The starting design is a 93-residue minibinder with three helices, set against the addiction module toxin RelE from the DPANN group.

The target sequence is: MKFNVIWSPKSDKQMMRLDKTIRKRIYEKVESIRNNPYNFTKRLFGMELYSLRAGDYRVIMNIRRNVMTIFIVKVGHRKEVYERLEK

The starting binder is: NNAPPRHMTDEQEEALAAQLLESMKAMLAEYKRAEAQGGTGEGQSEVQRMNEDELEDLLAFLDVLRDNFPDDEEIAELDEVAKNLYKQVRAAQ

Predicted complex (target, then binder):
Amino acid sequence: MKFNVIWSPKSDKQMMRLDKTIRKRIYEKVESIRNNPYNFTKRLFGMELYSLRAGDYRVIMNIRRNVMTIFIVKVGHRKEVYERLEK
Amino acid sequence: NNAPPRHMTDEQEEALAAQLLESMKAMLAEYKRAEAQGGTGEGQSEVQRMNEDELEDLLAFLDVLRDNFPDDEEIAELDEVAKNLYKQVRAAQ
């Protein structure tokens, strides 16, 4: 049973800014987890948010079992977090 | 898969962010209660128990909330808590 995947406008813009090879890898990684997304992601406590790792990239999603849907809310490189701290 | 990804509308993203904001407020409230009680070990809030990777994910998510609710003081407070914890975890490496 496969979860549907729906991308936020922000996450779509983030994907479109990536190199084509990286974007393809992330799309393939998200596709690969659709049958069993809870087993391949880490839940943030107190939230219905999950993270998926694709190399140094993180895909943040909301997973809702009752509608069998993964909502992608952010895609970003780990270094973006480091750069926030140095401001 | 070469099909264009399916998208939510801007309104749907905002509604999702509002729902997740309530969960964020609960996380901050838990942190504040644990800090007031001198939380250690099992008395710590969930954010205090997060490792480096978890704090990176939380900070990435907080960017989404900051973009949707730029004037929310509780988002700003949790963001500062998460940044400080992240700095501490990295310094301990």

All the structures and binding outcomes that follow come from computation, and none has been measured.

The binder's N-terminal loop runs alongside a target strand, making backbone hydrogen bonds with the target's W7. Its first helix lies over a largely hydrophobic patch that includes target residues M47, L49 and F71. The second helix offers acidic side chains to the target's R53, K74, R78 and R84, and the third rests against the target's V81, Y82 and L85. Each mutant below is built from, and compared with, the best design so far, called the template.

What happens when the binder's N-terminal loop trades an arginine for glycine? R6G is predicted to be beneficial. Both residues hydrogen-bond to the target's W7 through the backbone, which needs no side chain. Glycine may let the loop settle more comfortably, but the contacts don't explain the gain: the neighbouring binder H7 even stops packing against target D12. R6G joins the template.

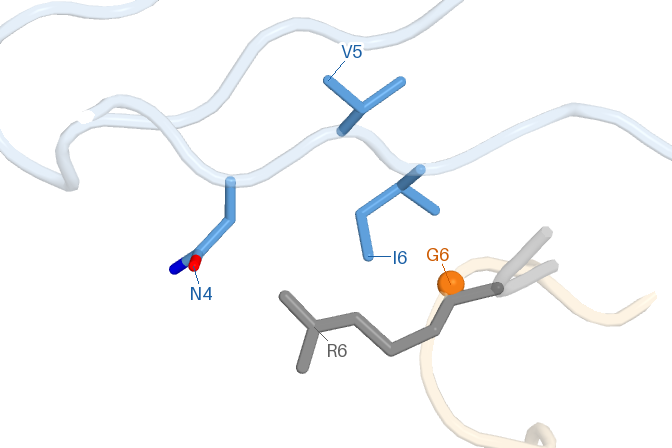
R6G beside target residues N4, V5 and I6, with the old side chain in gray, the new residue in orange and the target's residues in blue. The close-ups each come from a single predicted structure, whose polar contacts are dashed; the discussion ignores those that don't recur across predictions.

How does an aromatic ring fare at position 27 of the first helix? M27Y is predicted to be neutral. In the template the methionine leans on the target's F45, and tyrosine does the same, so either large side chain seems adequate. The template keeps M27.

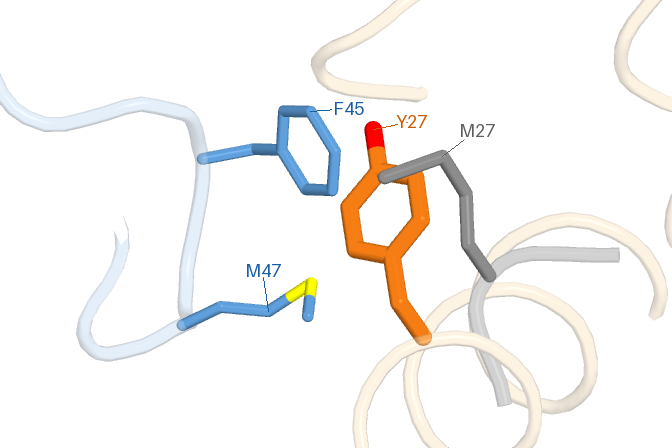
M27Y with the target's F45 and M47.

What about valine at binder position 8, back in the loop? The prediction for M8V is strongly deleterious. Methionine nestles among the target's I6, W7, S8 and F71, and its backbone hydrogen-bonds to W7. Valine keeps only the I6 contact, and binder E13 also comes away from target S8 and P9. A short, branched side chain probably cannot reach far enough to anchor the loop, and M8 stays.

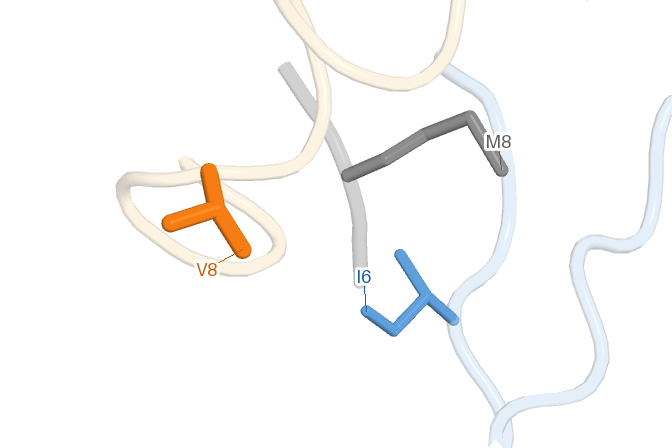
M8V next to the target's I6, with the old binder laid onto the new pose.

What does aspartate do in place of the first helix's L16? L16D is predicted to be strongly deleterious. Leucine sits against the target's N62 and F71, whereas aspartate finds no lasting partner, and binder H7 and E13 lose contacts too. A short, charged group is likely a poor match for the phenylalanine ring, so the swap is dropped.

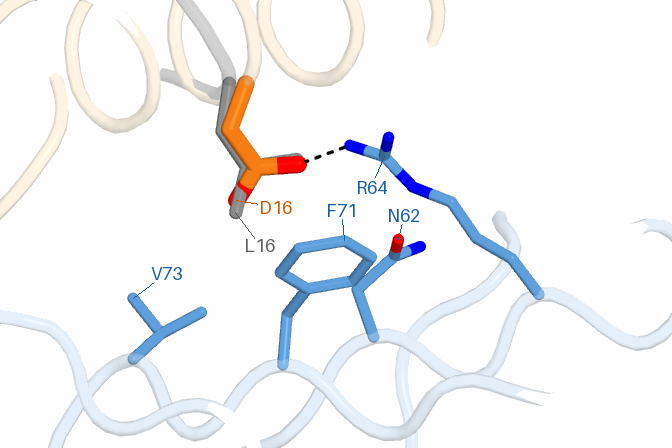
L16D among target residues N62, R64, F71 and V73.

And phenylalanine at the same position? L16F also comes out as strongly deleterious in the prediction. The ring still touches the target's N62 but exchanges F71 for V73. Hydrophobicity alone is apparently not enough: both replacements lose F71, which suggests that leucine's size and shape matter. The template retains L16.

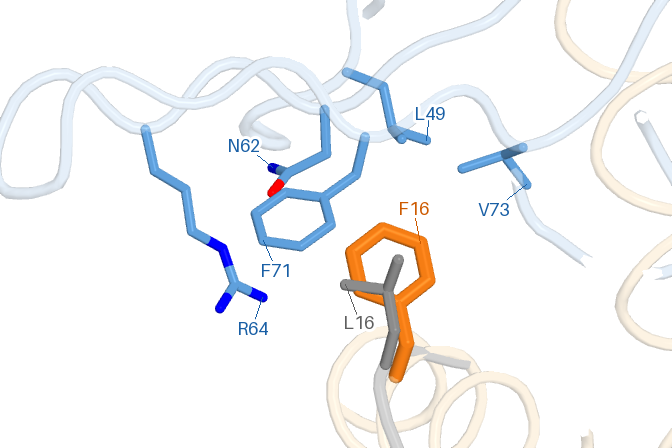
L16F with target residues L49, N62, R64, F71 and V73.

What is the effect of proline in the loop between the first two helices? E46P is computed to be neutral. The glutamate rests against the target's F45, while proline makes no steady contact, so the glutamate's contribution seems small. The swap is not kept.

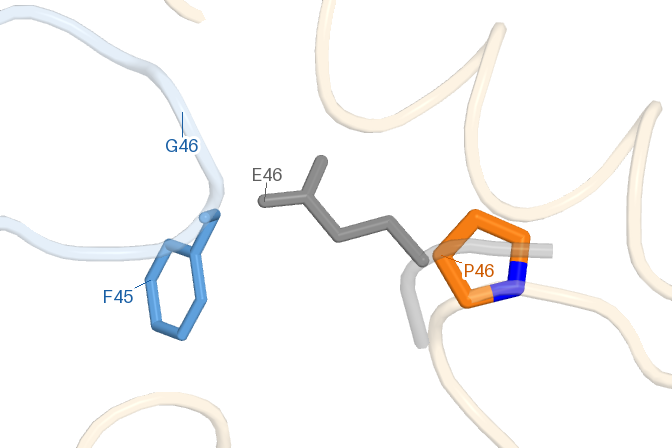
E46P near the target's F45 and G46.

What if that loop position takes leucine while the first helix takes a proline? Together, S23P and E46L are predicted to be beneficial. Binder position 23 still touches the target's M47, and position 46 still touches its F45, but each now offers a nonpolar side chain to a nonpolar partner. That is a plausible source of the gain, even though proline often strains a helix. Elsewhere, binder H7 meets target W7, and binder E52 forms a salt bridge with target R78. Neither swap is tested alone, so neither can claim the credit, and both enter the template.

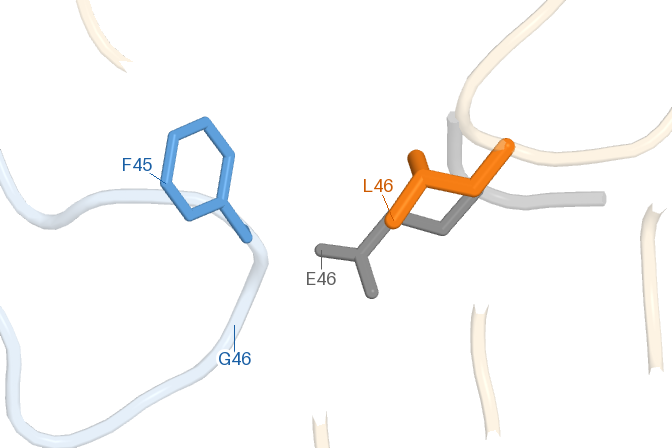
E46L with the target's F45 and G46.

Does the length of the acid at position 67, late in the second helix, matter? D67E is predicted to be neutral. Aspartate and glutamate carry the same charge and both lie against the target's K10, so the extra reach appears to change little. D67 stays.

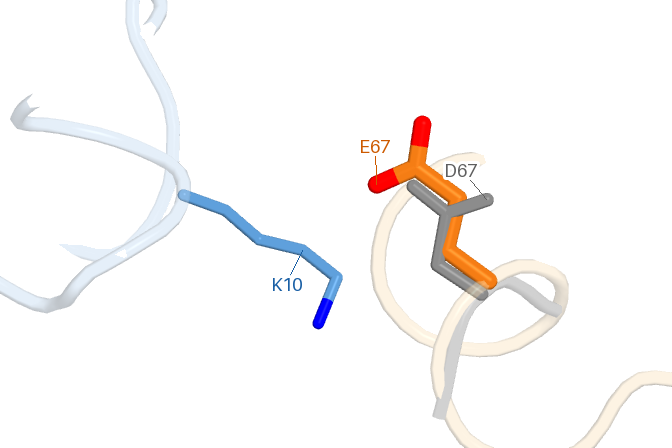
D67E beside the target's K10.

How does histidine fare at binder position 8? The modelled effect of M8H is strongly deleterious. Histidine preserves the backbone hydrogen bond to target W7 and the contacts with I6, S8 and F71, but no longer packs against W7. Binder L20 also loses touch with target M47. Valine gives up the W7 packing as well, so this site seems to need methionine's long, flexible, nonpolar chain, which the template keeps.

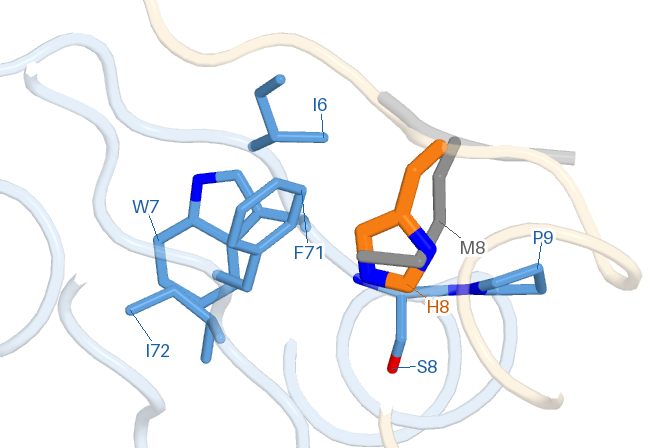
M8H among target residues I6, W7, S8, P9, F71 and I72.

What comes of adding a negative charge at position 68 of the second helix? N68E is predicted to be neutral. Neither residue holds a contact with the target. Binder E13 picks up hydrogen bonds to target S8 and the backbone of K10, with no evident payoff, and the template is unchanged.

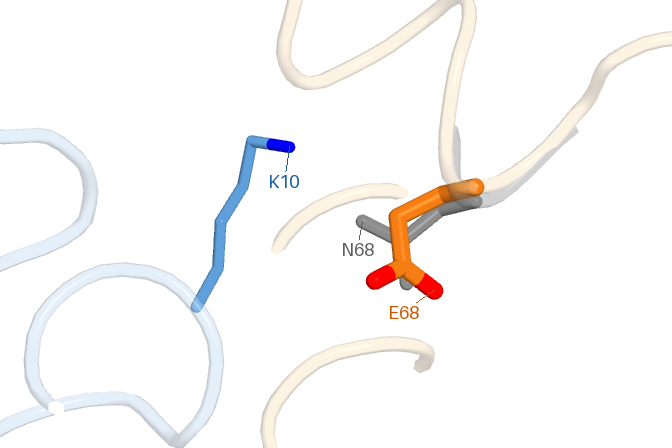
N68E and the target's K10.

What about proline near the start of the first helix? For D10P, the prediction is neutral. The aspartate only grazes the target's P9, while proline settles against it. Proline is generally easy to accommodate in a helix's first turn, but the closer contact brings no clear advantage, and the swap is left out.

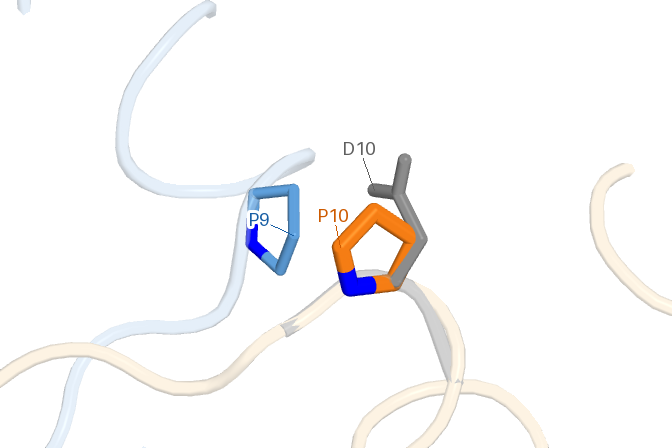
D10P next to the target's P9.

What happens when N68E is paired with D79E in the third helix? The pair is predicted to be neutral. Position 68 again has no partner, and E79 gives up the salt bridge that D79 makes with the target's R84. That arginine also loses its backbone hydrogen bond with binder L59, but is no longer close to the like charge of binder R66. These changes may offset each other, and neither swap is adopted.

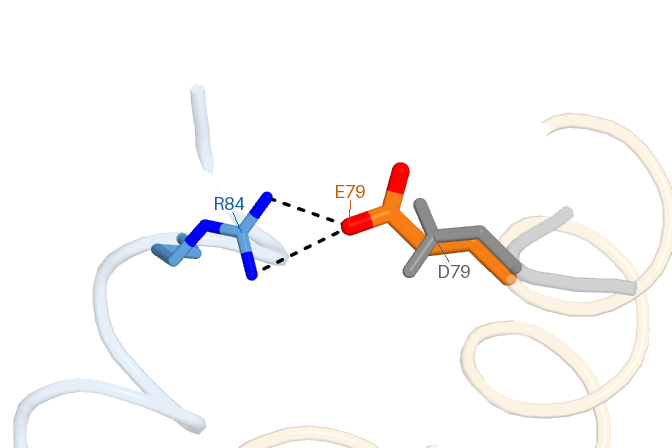
D79E with the target's R84.

How do two bulkier, hydrophobic side chains behave in the second helix? E56F with V64L is predicted to be deleterious. Phenylalanine lies against the target's R58, R78 and V81, but cannot make the glutamate's salt bridge to R78. At position 64, valine's contact with target K74 gives way to leucine's with K10 and V73. Removing an acid from such a basic surface is a plausible cost, though either swap could be responsible. Both are discarded.

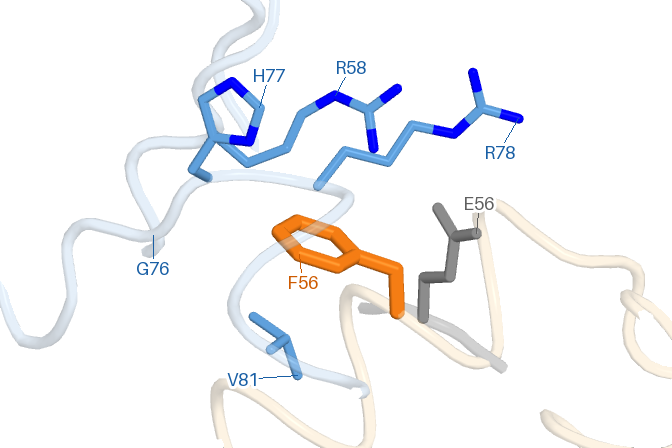
E56F among target residues R58, G76, H77, R78 and V81.

What does D10P do alongside A34K, farther down the first helix? This mutant is computed to be neutral. Proline again sits closer to the target's P9 than aspartate does, while neither alanine nor lysine at position 34 engages the target. The template stays as it is.

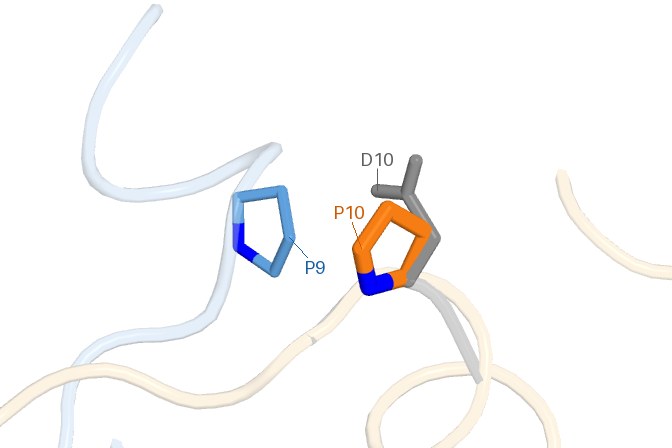
D10P, from the mutant that also carries A34K, beside the target's P9.

What changes with a longer acid at position 53 of the second helix? D53E is predicted to be neutral. The template's aspartate only brushes the target's R53 and R78, whereas glutamate forms a salt bridge with R53. Meanwhile, binder E52 loses its bridge to target R78, so one ion pair may simply replace another. D53 is retained.

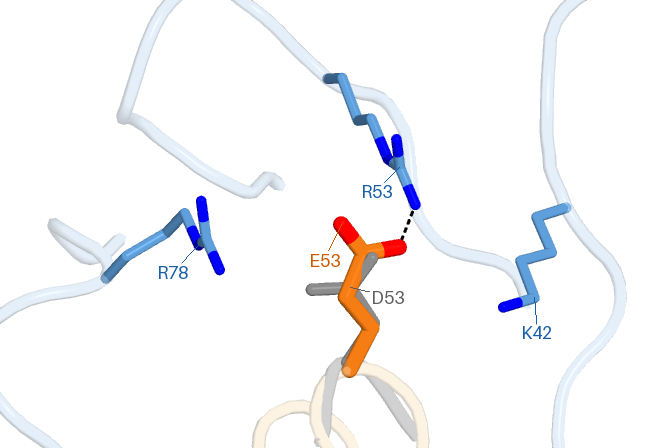
D53E with target residues K42, R53 and R78.

How does N1Q, at the binder's N-terminus, combine with D10P? The predicted outcome is neutral. Neither amide at position 1 has a steady hold on the target, and proline once more turns a glancing contact with target P9 into a closer one. Neither swap is carried forward.

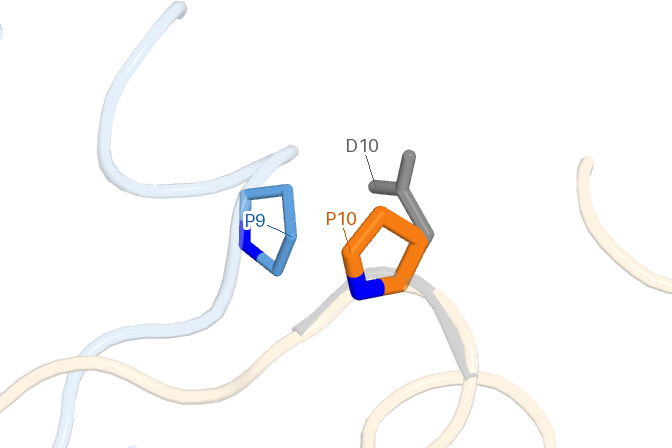
D10P, from the mutant that also carries N1Q, beside the target's P9.

What does phenylalanine do at position 20 of the first helix? L20F is predicted to be beneficial. Leucine touches the target's M47 and L49, and the ring keeps both while extending to E48 and N62. Around it, binder L16 and F61 gain contact with target V73, and binder M24 with target F45, although binder H7 leaves target W7. The larger side chain seems to fill available space and tighten the surrounding packing. L20F joins the template.

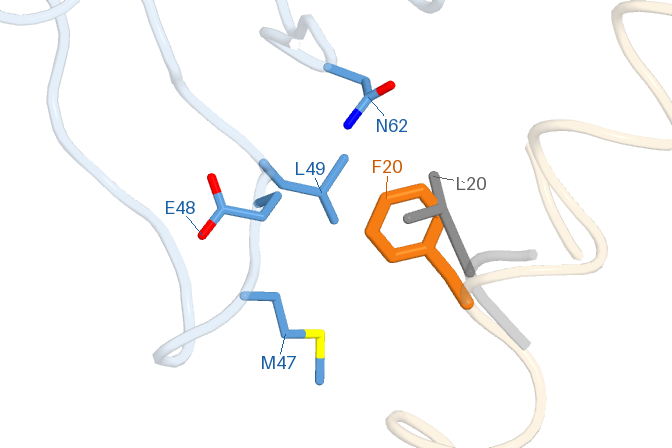
L20F among target residues M47, E48, L49 and N62.

The best design overall therefore carries R6G, L20F, S23P and E46L. Together these swaps are predicted to be strongly beneficial relative to the start, and the interface is modelled with confidence.

Its sequence is: NNAPPGHMTDEQEEALAAQFLEPMKAMLAEYKRAEAQGGTGEGQSLVQRMNEDELEDLLAFLDVLRDNFPDDEEIAELDEVAKNLYKQVRAAQ

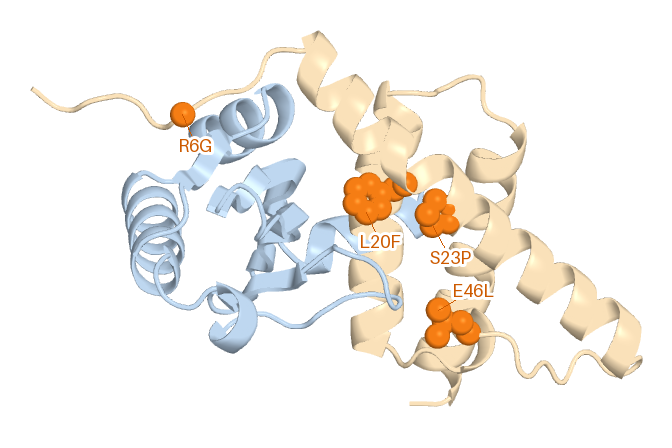
The whole final complex, with the target in pale blue, the binder in pale orange and the side chains that differ from the start as orange spheres.

What this target wants, according to the predictions, is above all nonpolar side chains of well-matched shape. They favor methionine at binder position 8, against the target's I6, W7 and F71, and leucine at 16, against its N62 and F71. An aromatic ring suits position 20, where it spans target M47, E48, L49 and N62. Glycine is favored over arginine at 6, where the backbone makes the contact, and proline at 23 with leucine at 46 is favored as a pair, facing target M47 and F45.

On the second helix, the favored design keeps E52, D53, E56, D57 and D63 opposite the target's basic R53, R58, K74, R78 and R84. Lengthening an acid at binder position 53, 67 or 79 offers little predicted gain, as do the swaps at positions 1, 34 and 68, which have no target partner. The predictions argue against valine or histidine at 8, against aspartate or phenylalanine at 16, and against combining phenylalanine at 56 with leucine at 64.